The surface covered by this binder was formed by short strands and their connecting loops, where a few hydrophobic side chains lay among several acidic ones. It belonged to large ribosomal subunit protein bL21 from Agathobacter rectalis, and the binder was a nanobody. All structures here were computational predictions, and all outcomes came from scoring their interfaces, with nothing measured.

Target sequence: MYAIIATGGKQYKVSEGDIITIEKLGVEAGEKVTFDQVLVVGGDDLKVGDPTVAGATVEASVVKEGRAKKVIVYKYKRKTGYHKKNGHRQAFTQVKIEKING

Starting nanobody: QVQLQESGGGLVQTGGSLRLSCKASGRTFSIRPMAWSRQAPGKQREFVASILIRLGVTYYSGSVKGRFTVSRDNAKETVYLQMNDLKPEDSAVYYCAAGLTNDLKAPDDEYDYWGRGTQVTVSS

Co-folded model of the target and the binder:
Amino acid sequence: MYAIIATGGKQYKVSEGDIITIEKLGVEAGEKVTFDQVLVVGGDDLKVGDPTVAGATVEASVVKEGRAKKVIVYKYKRKTGYHKKNGHRQAFTQVKIEKING
Amino acid sequence: QVQLQESGGGLVQTGGSLRLSCKASGRTFSIRPMAWSRQAPGKQREFVASILIRLGVTYYSGSVKGRFTVSRDNAKETVYLQMNDLKPEDSAVYYCAAGLTNDLKAPDDEYDYWGRGTQVTVSS
């Protein structure tokens, strides 16, 4: 069984036990969180949401939070001013998918 | 400015259920974290649950996990707290709050808007 969840403007295809990286949630490692925007629940039977599958959720546990290294794309030899704005290393949360409630 | 209005409190027996509503007015519903906290007489306010509406993610304190559920209705700009299997220790004034940061778990001073509260009383 798998689900497609939407969070942070992105979609993730997940199964129980998967580890995904999403934007920062502001919780500590070991804490449990619930995703409520489930677009599809698939497996033996397919449920497709309109836009979400009513009553479906995905439970996950936080593995860690952190900041990714800055991604700098140089157009010429350097990006003018882009990488100097307030040191925005993308904050992230890594979660393990614990249960899909379809 | 943001205004939050809780409703749905009342008296219920142990084991019963209530659903609280928090209606947000202004432009915070989709962009700020929202939380439920509660305060019993003589006690400090305690965190109950939160939701990052933009991300579709919820988080619960250990004392209510499995019994309480946060949901939302974006069209009504309303967050709900469904409280099941209520216990006398759940008796409190329940507050809805909107946060300053996008953290699911934030201390009270990270919430800049608070409702007036709704009383929940669970009898033995």
């Amino acid at each position: 069984m798998y689900a497609i969840i939407a969070t942070g403007g992105k979609q993730y295809k997940v199964s129980e036990g998967d580890i995904i990286t999403i934007e920062k949630l502001g919780v500590e490692a070991g804490e449990k969180v619930t995703f409520d925007q489930v677009l599809v629940v698939g497996g033996d039977d397919l449920k497709v949401g309109d836009p979400t599958v009513a009553g479906a959720t995905v439970e996950a546990s936080v593995v860690k939070e952190g900041r990714a290294k800055k991604v700098i794309v140089y157009k010429y030899k350097r990006k003018t001013g882009y990488h100097k704005k307030n040191g925005h290393r993308q904050a992230f949360t890594q979660v393990k998918i614990e249960k899909i409630n379809g | 400015q943001v205004q939050l209005q809780e409703s749905g409190g009342g008296l219920v027996q142990t084991g019963g259920s209530l659903r609280l509503s928090c209606k947000a007015s202004g432009r915070t519903f989709s962009i700020r974290p929202m939380a439920w906290s509660r305060q019993a007489p003589g006690k400090q306010r305690e965190f109950v649950a939160s939701i990052l509406i933009r991300l579709g993610v919820t988080y619960y304190s250990g004392s209510v996990k499995g019994r309480f559920t946060v949901s939302r209705d974006n069209a009504k700009e309303t967050v709900y707290l469904q409280m099941n299997d209520l216990k006398p220790e759940d008796s409190a004034v329940y507050y809805c709050a909107a946060g300053l940061t996008n953290d699911l778990k934030a201390p009270d001073d990270e919430y800049d808007y608070w409702g007036r509260g709704t009383q929940v009383t669970v009898s033995s």

Numbering ran sequentially along each chain, without an antibody scheme. Two of the nanobody's binding loops, CDR2 and CDR3, made most of the starting contacts, combining backbone hydrogen bonds with hydrophobic packing and salt bridges. Each mutant was made from the running best, initially the starting design, and compared with it.

The first mutant, V57F with D103W, gave a large predicted loss. In CDR2, Val57 had nestled against target Leu25, Val33 and Phe35, while Asp103 in CDR3 had rested on target Gly26. The mutant could not be placed reliably on the target. The aromatic rings may have been too bulky, though neither was tested alone.

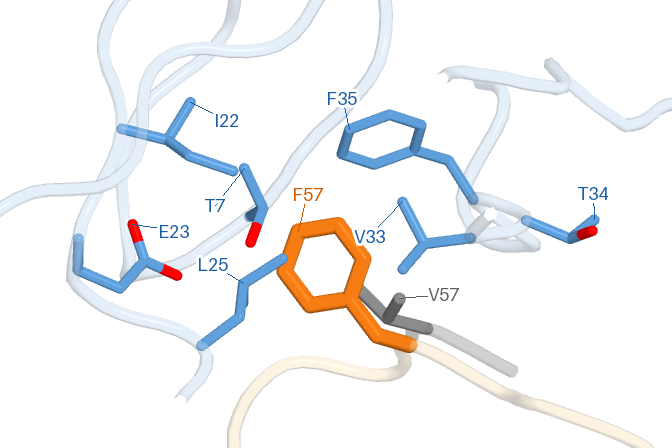
V57F near target Leu25, Val33 and Phe35, with the old side chain in gray, the new one in orange and target residues in blue. Only one of the repeated predictions is pictured each time, with dashes for its possible hydrogen bonds; some don't hold up in repeat predictions, and the text doesn't count them.

V57L with L104M came out far behind in the prediction. Leu104 in CDR3 had packed against target Leu25 and Val27 and shared a backbone hydrogen bond with that Leu25, which the binder's Val57 also touched. No dependable binding arrangement emerged. Both replacements were hydrophobic, suggesting that shape mattered on this patch as well as greasiness.

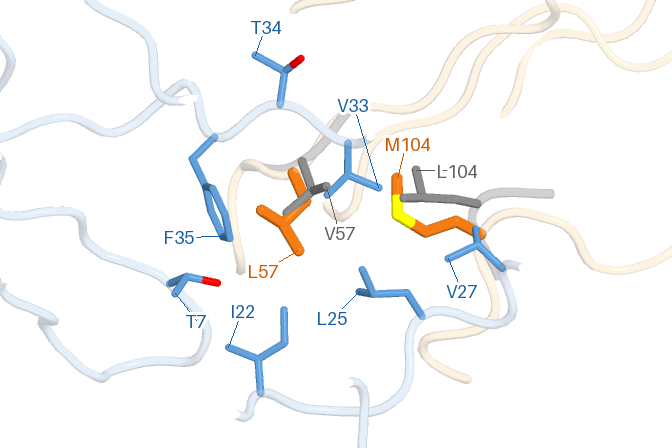
V57L and L104M beside target Leu25, Val27, Val33 and Phe35.

With G56R and L104P, the modelled interface deteriorated sharply. The binder's Gly56 and Leu104 had bonded backbone to backbone with target Asp36 and Leu25, respectively. Proline lacks an amide hydrogen and restricts the backbone, so it may have disrupted the latter pairing, but the mutant's placement was too uncertain to tell.

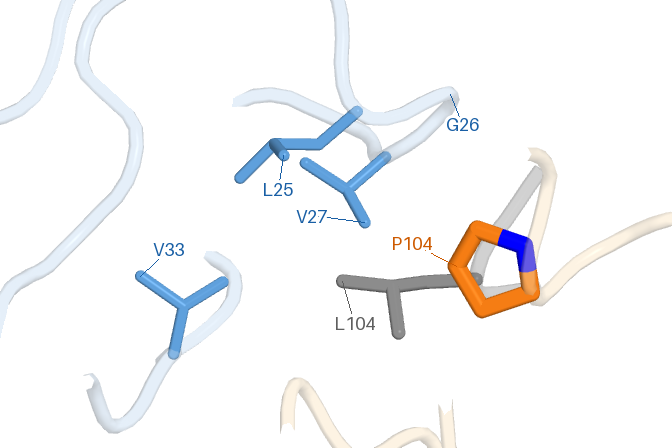
L104P beside target Leu25, Gly26 and Val27.

L55A, G56A and K105N together underperformed heavily in silico. Leu55 in CDR2 had lain against target Glu23, its backbone bonded to target Thr7, and Lys105 in CDR3 had formed salt bridges with target Glu28 and Glu31. The new contacts could not be trusted. Shortening the leucine and removing the lysine's charge were plausible costs, inseparable from the change at binder position 56.

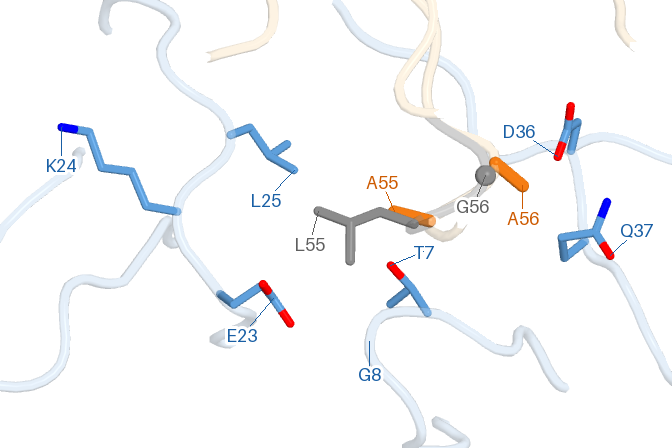
L55A and G56A, overlaid on the earlier design's pose, near target Thr7, Glu23 and Asp36.

The mutant carrying L52R, G56D and V57L was far inferior by the score. Leu52 in CDR2 had joined Val57 in covering target Leu25. The prediction settled on no clear orientation, but chemistry suggested two difficulties: arginine brought charge to a hydrophobic contact, and aspartate brought a negative charge close to target Asp36.

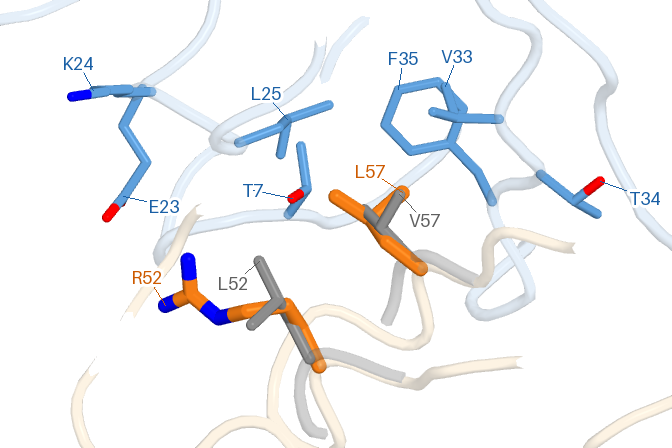
V57L and L52R, overlaid on the earlier design's pose, near target Leu25, Val33 and Phe35.

N102Q with D103S produced a predicted gain and became the running best. In CDR3, Gln102 only grazed target Lys24 and Leu25, as the asparagine had. Ser103, however, hydrogen-bonded to the backbone of target Gly26, where the aspartate had merely rested, and neighbouring Leu104 now reached target Val33. A small hydroxyl side chain seemed to suit this loop, although the two mutations were not separated.

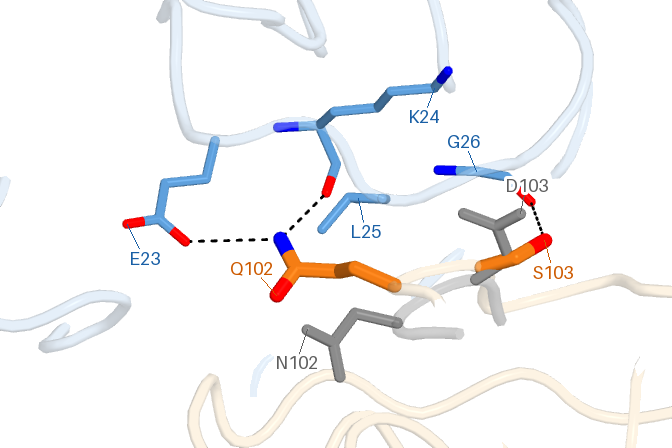
N102Q and D103S alongside target Lys24, Leu25 and Gly26.

Combining R54Y, Y59T and L104I led to a large predicted loss. In CDR2, Arg54 had formed a salt bridge with target Glu23, and Tyr59 had both packed against and hydrogen-bonded to target Glu31. The model offered no reliable complex. A lost charge, a lost ring and altered branching at binder position 104 could each have contributed.

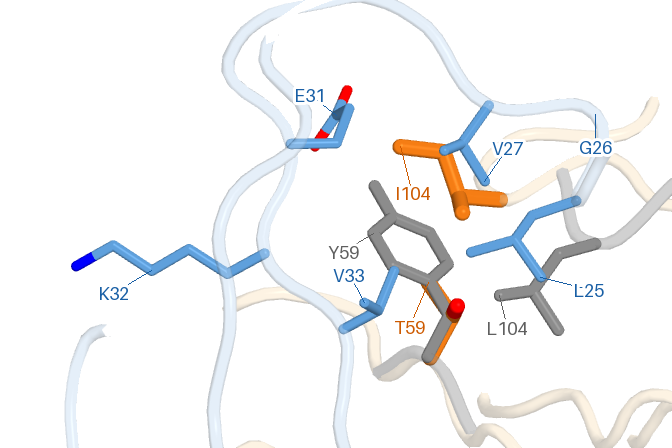
L104I and Y59T, overlaid on the earlier design's pose, near target Leu25, Val27 and Glu31.

R32E, I53L and S103D came out behind in the prediction. Binder positions 32 in CDR1 and 53 in CDR2 had no persistent target contact before or after. The restored Asp103 gained a salt bridge with target Lys24 and lay against target Gly26, but lost the serine's hydrogen bond. This was consistent with a preference for serine, and showed that an added salt bridge did not guarantee a better design.

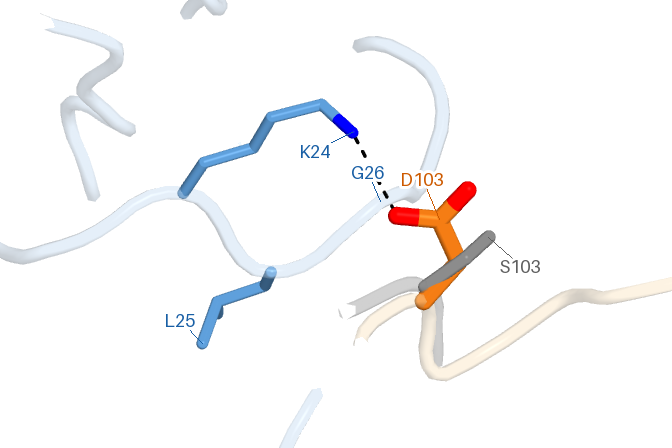
S103D beside target Lys24, Leu25 and Gly26.

L104D with K105R made the modelled interface deteriorate severely. The binder's Leu104 had contacted target Leu25, Val27 and Val33, while Lys105 had paired with the backbone of target Gly26 and bridged to two glutamates. No credible placement remained. Since arginine kept the positive charge, the likelier cause was aspartate, which is costly to strip of water and bury among hydrophobic groups.

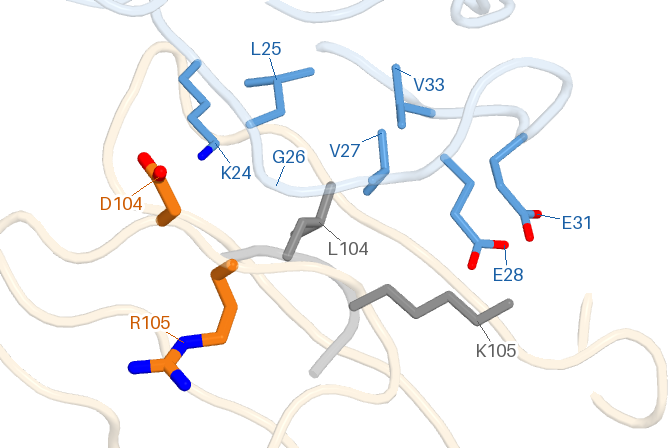
K105R and L104D, overlaid on the earlier design's pose, near target Leu25, Val27, Glu28 and Glu31.

The pair R54K and Y59T underperformed in silico. Although still positive, the binder's Lys54 did not maintain the salt bridge to target Glu23, perhaps for want of arginine's reach and broad charged tip. Thr59 hydrogen-bonded to the backbone of target Lys32 but gave up the tyrosine's contacts with target Glu31. The new bond apparently did not repay these losses.

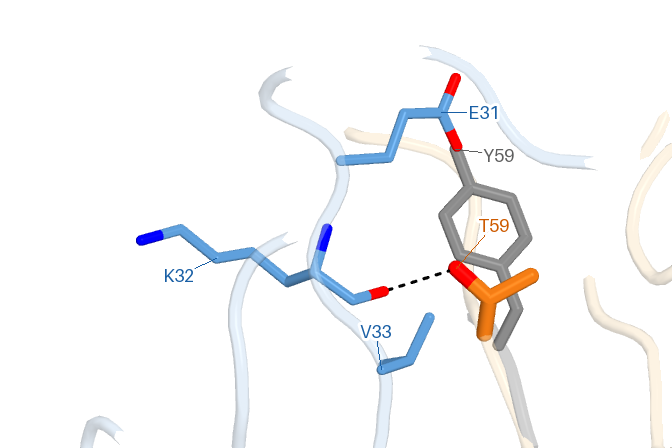
Y59T beside target Glu31, Lys32 and Val33.

Y59D with Q102L fell far behind in the prediction. The binder's Tyr59 had engaged target Glu31, whereas Gln102 had only brushed the surface. Replacing the tyrosine with an acid probably exchanged a favorable contact for repulsion, though the complex was too uncertain to confirm this or to clear the leucine of blame.

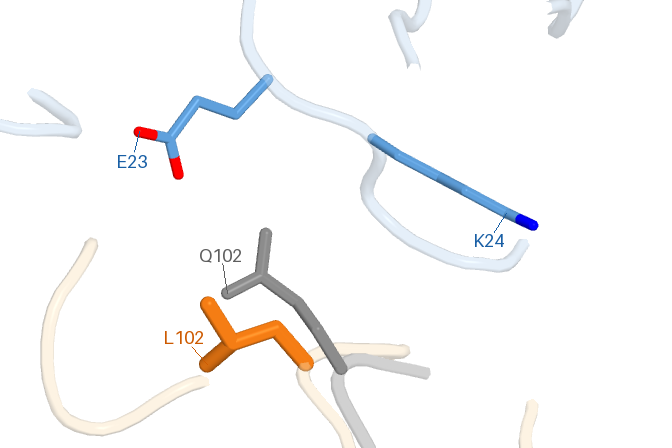
Q102L, overlaid on the earlier design's pose, near target Glu23 and Lys24.

G56A with L104I was inferior by the score. The binder's Ala56 kept the backbone bond to target Asp36 and added packing against target Gln37. Ile104 retained its contacts with target Leu25 and Val27 but no longer reached target Val33. Isoleucine branches closer to the backbone than leucine and may have fitted less well, although its effect was not isolated.

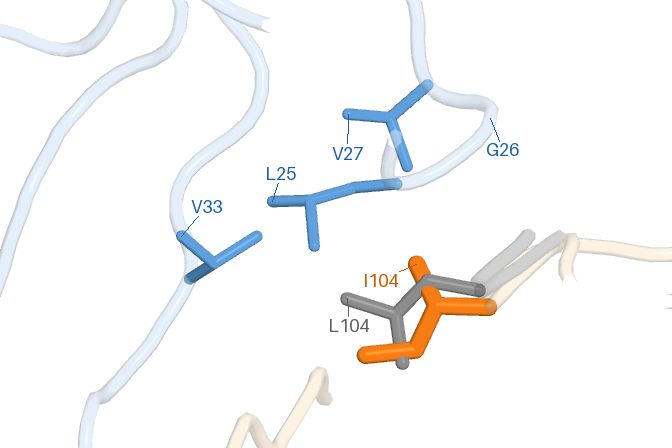
L104I beside target Leu25, Val27 and Val33.

Y59K, S103T and L104S brought a steep predicted loss. The original binder residues had supplied the contacts with target Glu31, the hydrogen bond to target Gly26 and the packing around target Leu25, respectively. What replaced these could not be modelled with confidence. Small, polar Ser104 was unlikely to cover the hydrophobic patch, and the other mutations may have added to the cost.

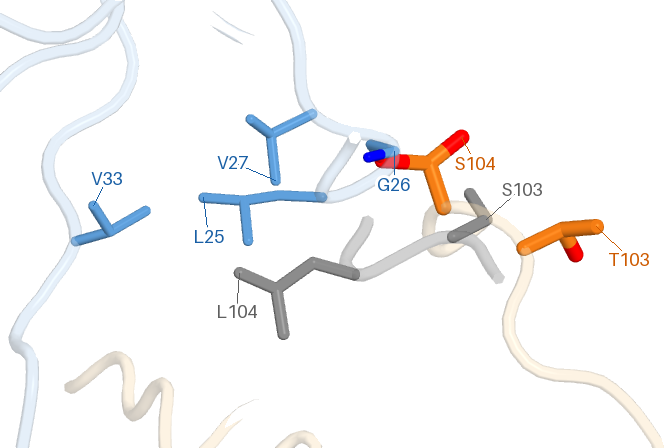
L104S and S103T near target Leu25, Gly26 and Val27.

G56Y, T58S and D112A together outperformed the running best in silico and were carried forward. The binder's Tyr56 preserved the backbone bond to target Asp36 and leaned against target Gln37, so glycine was not required there. Ser58 in CDR2 kept its backbone pairing with target Thr34 but lost the threonine's additional hydrogen bond, while position 112 in CDR3 had no lasting contact either way. The ring's broad packing surface was a plausible, unproven source of the gain.

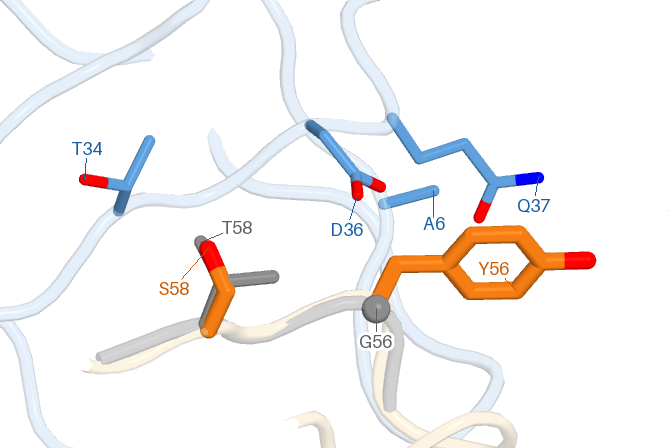
G56Y and T58S alongside target Thr34, Asp36 and Gln37.

With I51K and I53L, the modelled interface improved, giving a new running best. In CDR2, Ile51 had scarcely reached target Asp36, whereas Lys51 formed a salt bridge with it, and the bridge from framework Arg72 disappeared. The binder's Lys105 also gained packing against target Val27, while Leu53, like the isoleucine, made no stable contact. Lysine may have been the better-placed partner for the aspartate, though an indirect effect of Leu53 remained possible.

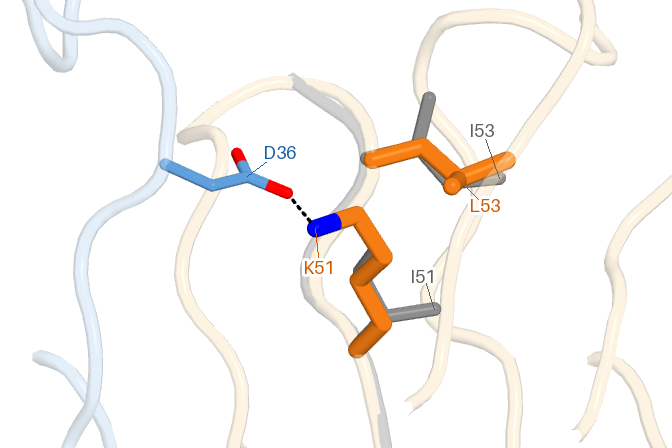
I51K and I53L with target Asp36.

P33I with S58T came out ahead in the prediction, and both were kept. Binder position 33 in CDR1 made no consistent contact as either residue, and Thr58 showed the same backbone pairing with target Thr34 as the serine. Elsewhere, the binder's Gln102 gained hydrogen bonds to target Glu23 and the backbone of target Lys24, while Leu104 lost touch with target Val33. Contacts at the mutated positions did not explain the gain, which may have reflected a shift in the loops.

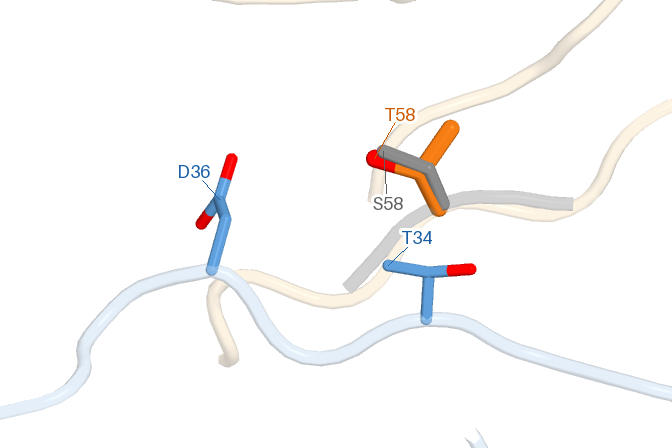
S58T beside target Thr34 and Asp36.

This last mutant was the overall best, far superior to the start by the score and with a confidently predicted interface. It carried P33I, I51K, I53L, G56Y, N102Q, D103S and D112A, with position 58 back to threonine.

Final nanobody: QVQLQESGGGLVQTGGSLRLSCKASGRTFSIRIMAWSRQAPGKQREFVASKLLRLYVTYYSGSVKGRFTVSRDNAKETVYLQMNDLKPEDSAVYYCAAGLTQSLKAPDDEYAYWGRGTQVTVSS

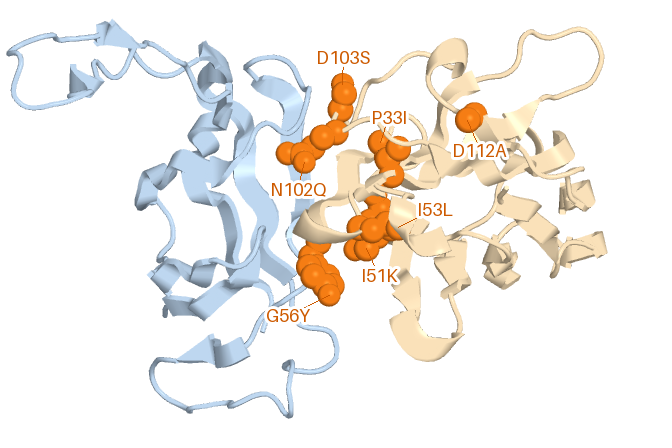
The whole final complex, with the target in pale blue, the binder in pale orange and side chains that differ from the start as orange spheres.

Overall, the predictions favored a binder that paired backbone with backbone: positions 56 and 58 with target Asp36 and Thr34, and positions 104 and 105 with target Leu25 and Gly26. Between these pairings, they favored aliphatic side chains, with the binder's Leu52, Val57 and Leu104 covering the patch formed by target Leu25, Val27, Val33 and Phe35.

Around that core, the preferred design met the target's acids with positive charges, setting Lys51 against target Asp36, Arg54 against target Glu23, and Lys105 against target Glu28 and Glu31. It kept Leu55 on target Glu23 and Tyr59 on target Val27 and Glu31, and placed Tyr56 on target Gln37. Neutral polar residues, glutamine and serine, were favored at binder positions 102 and 103.

The predictions disfavored every mutant that replaced the binder's Val57, Leu104, Arg54, Tyr59 or Lys105, even with a similar residue. Because mutations always came in groups, those warnings applied most firmly to the combinations tried. Their common message was to avoid reshaping or charging the hydrophobic core and to avoid bringing acids near the target's acids, while leaving room for new packing and polar contacts around the rim.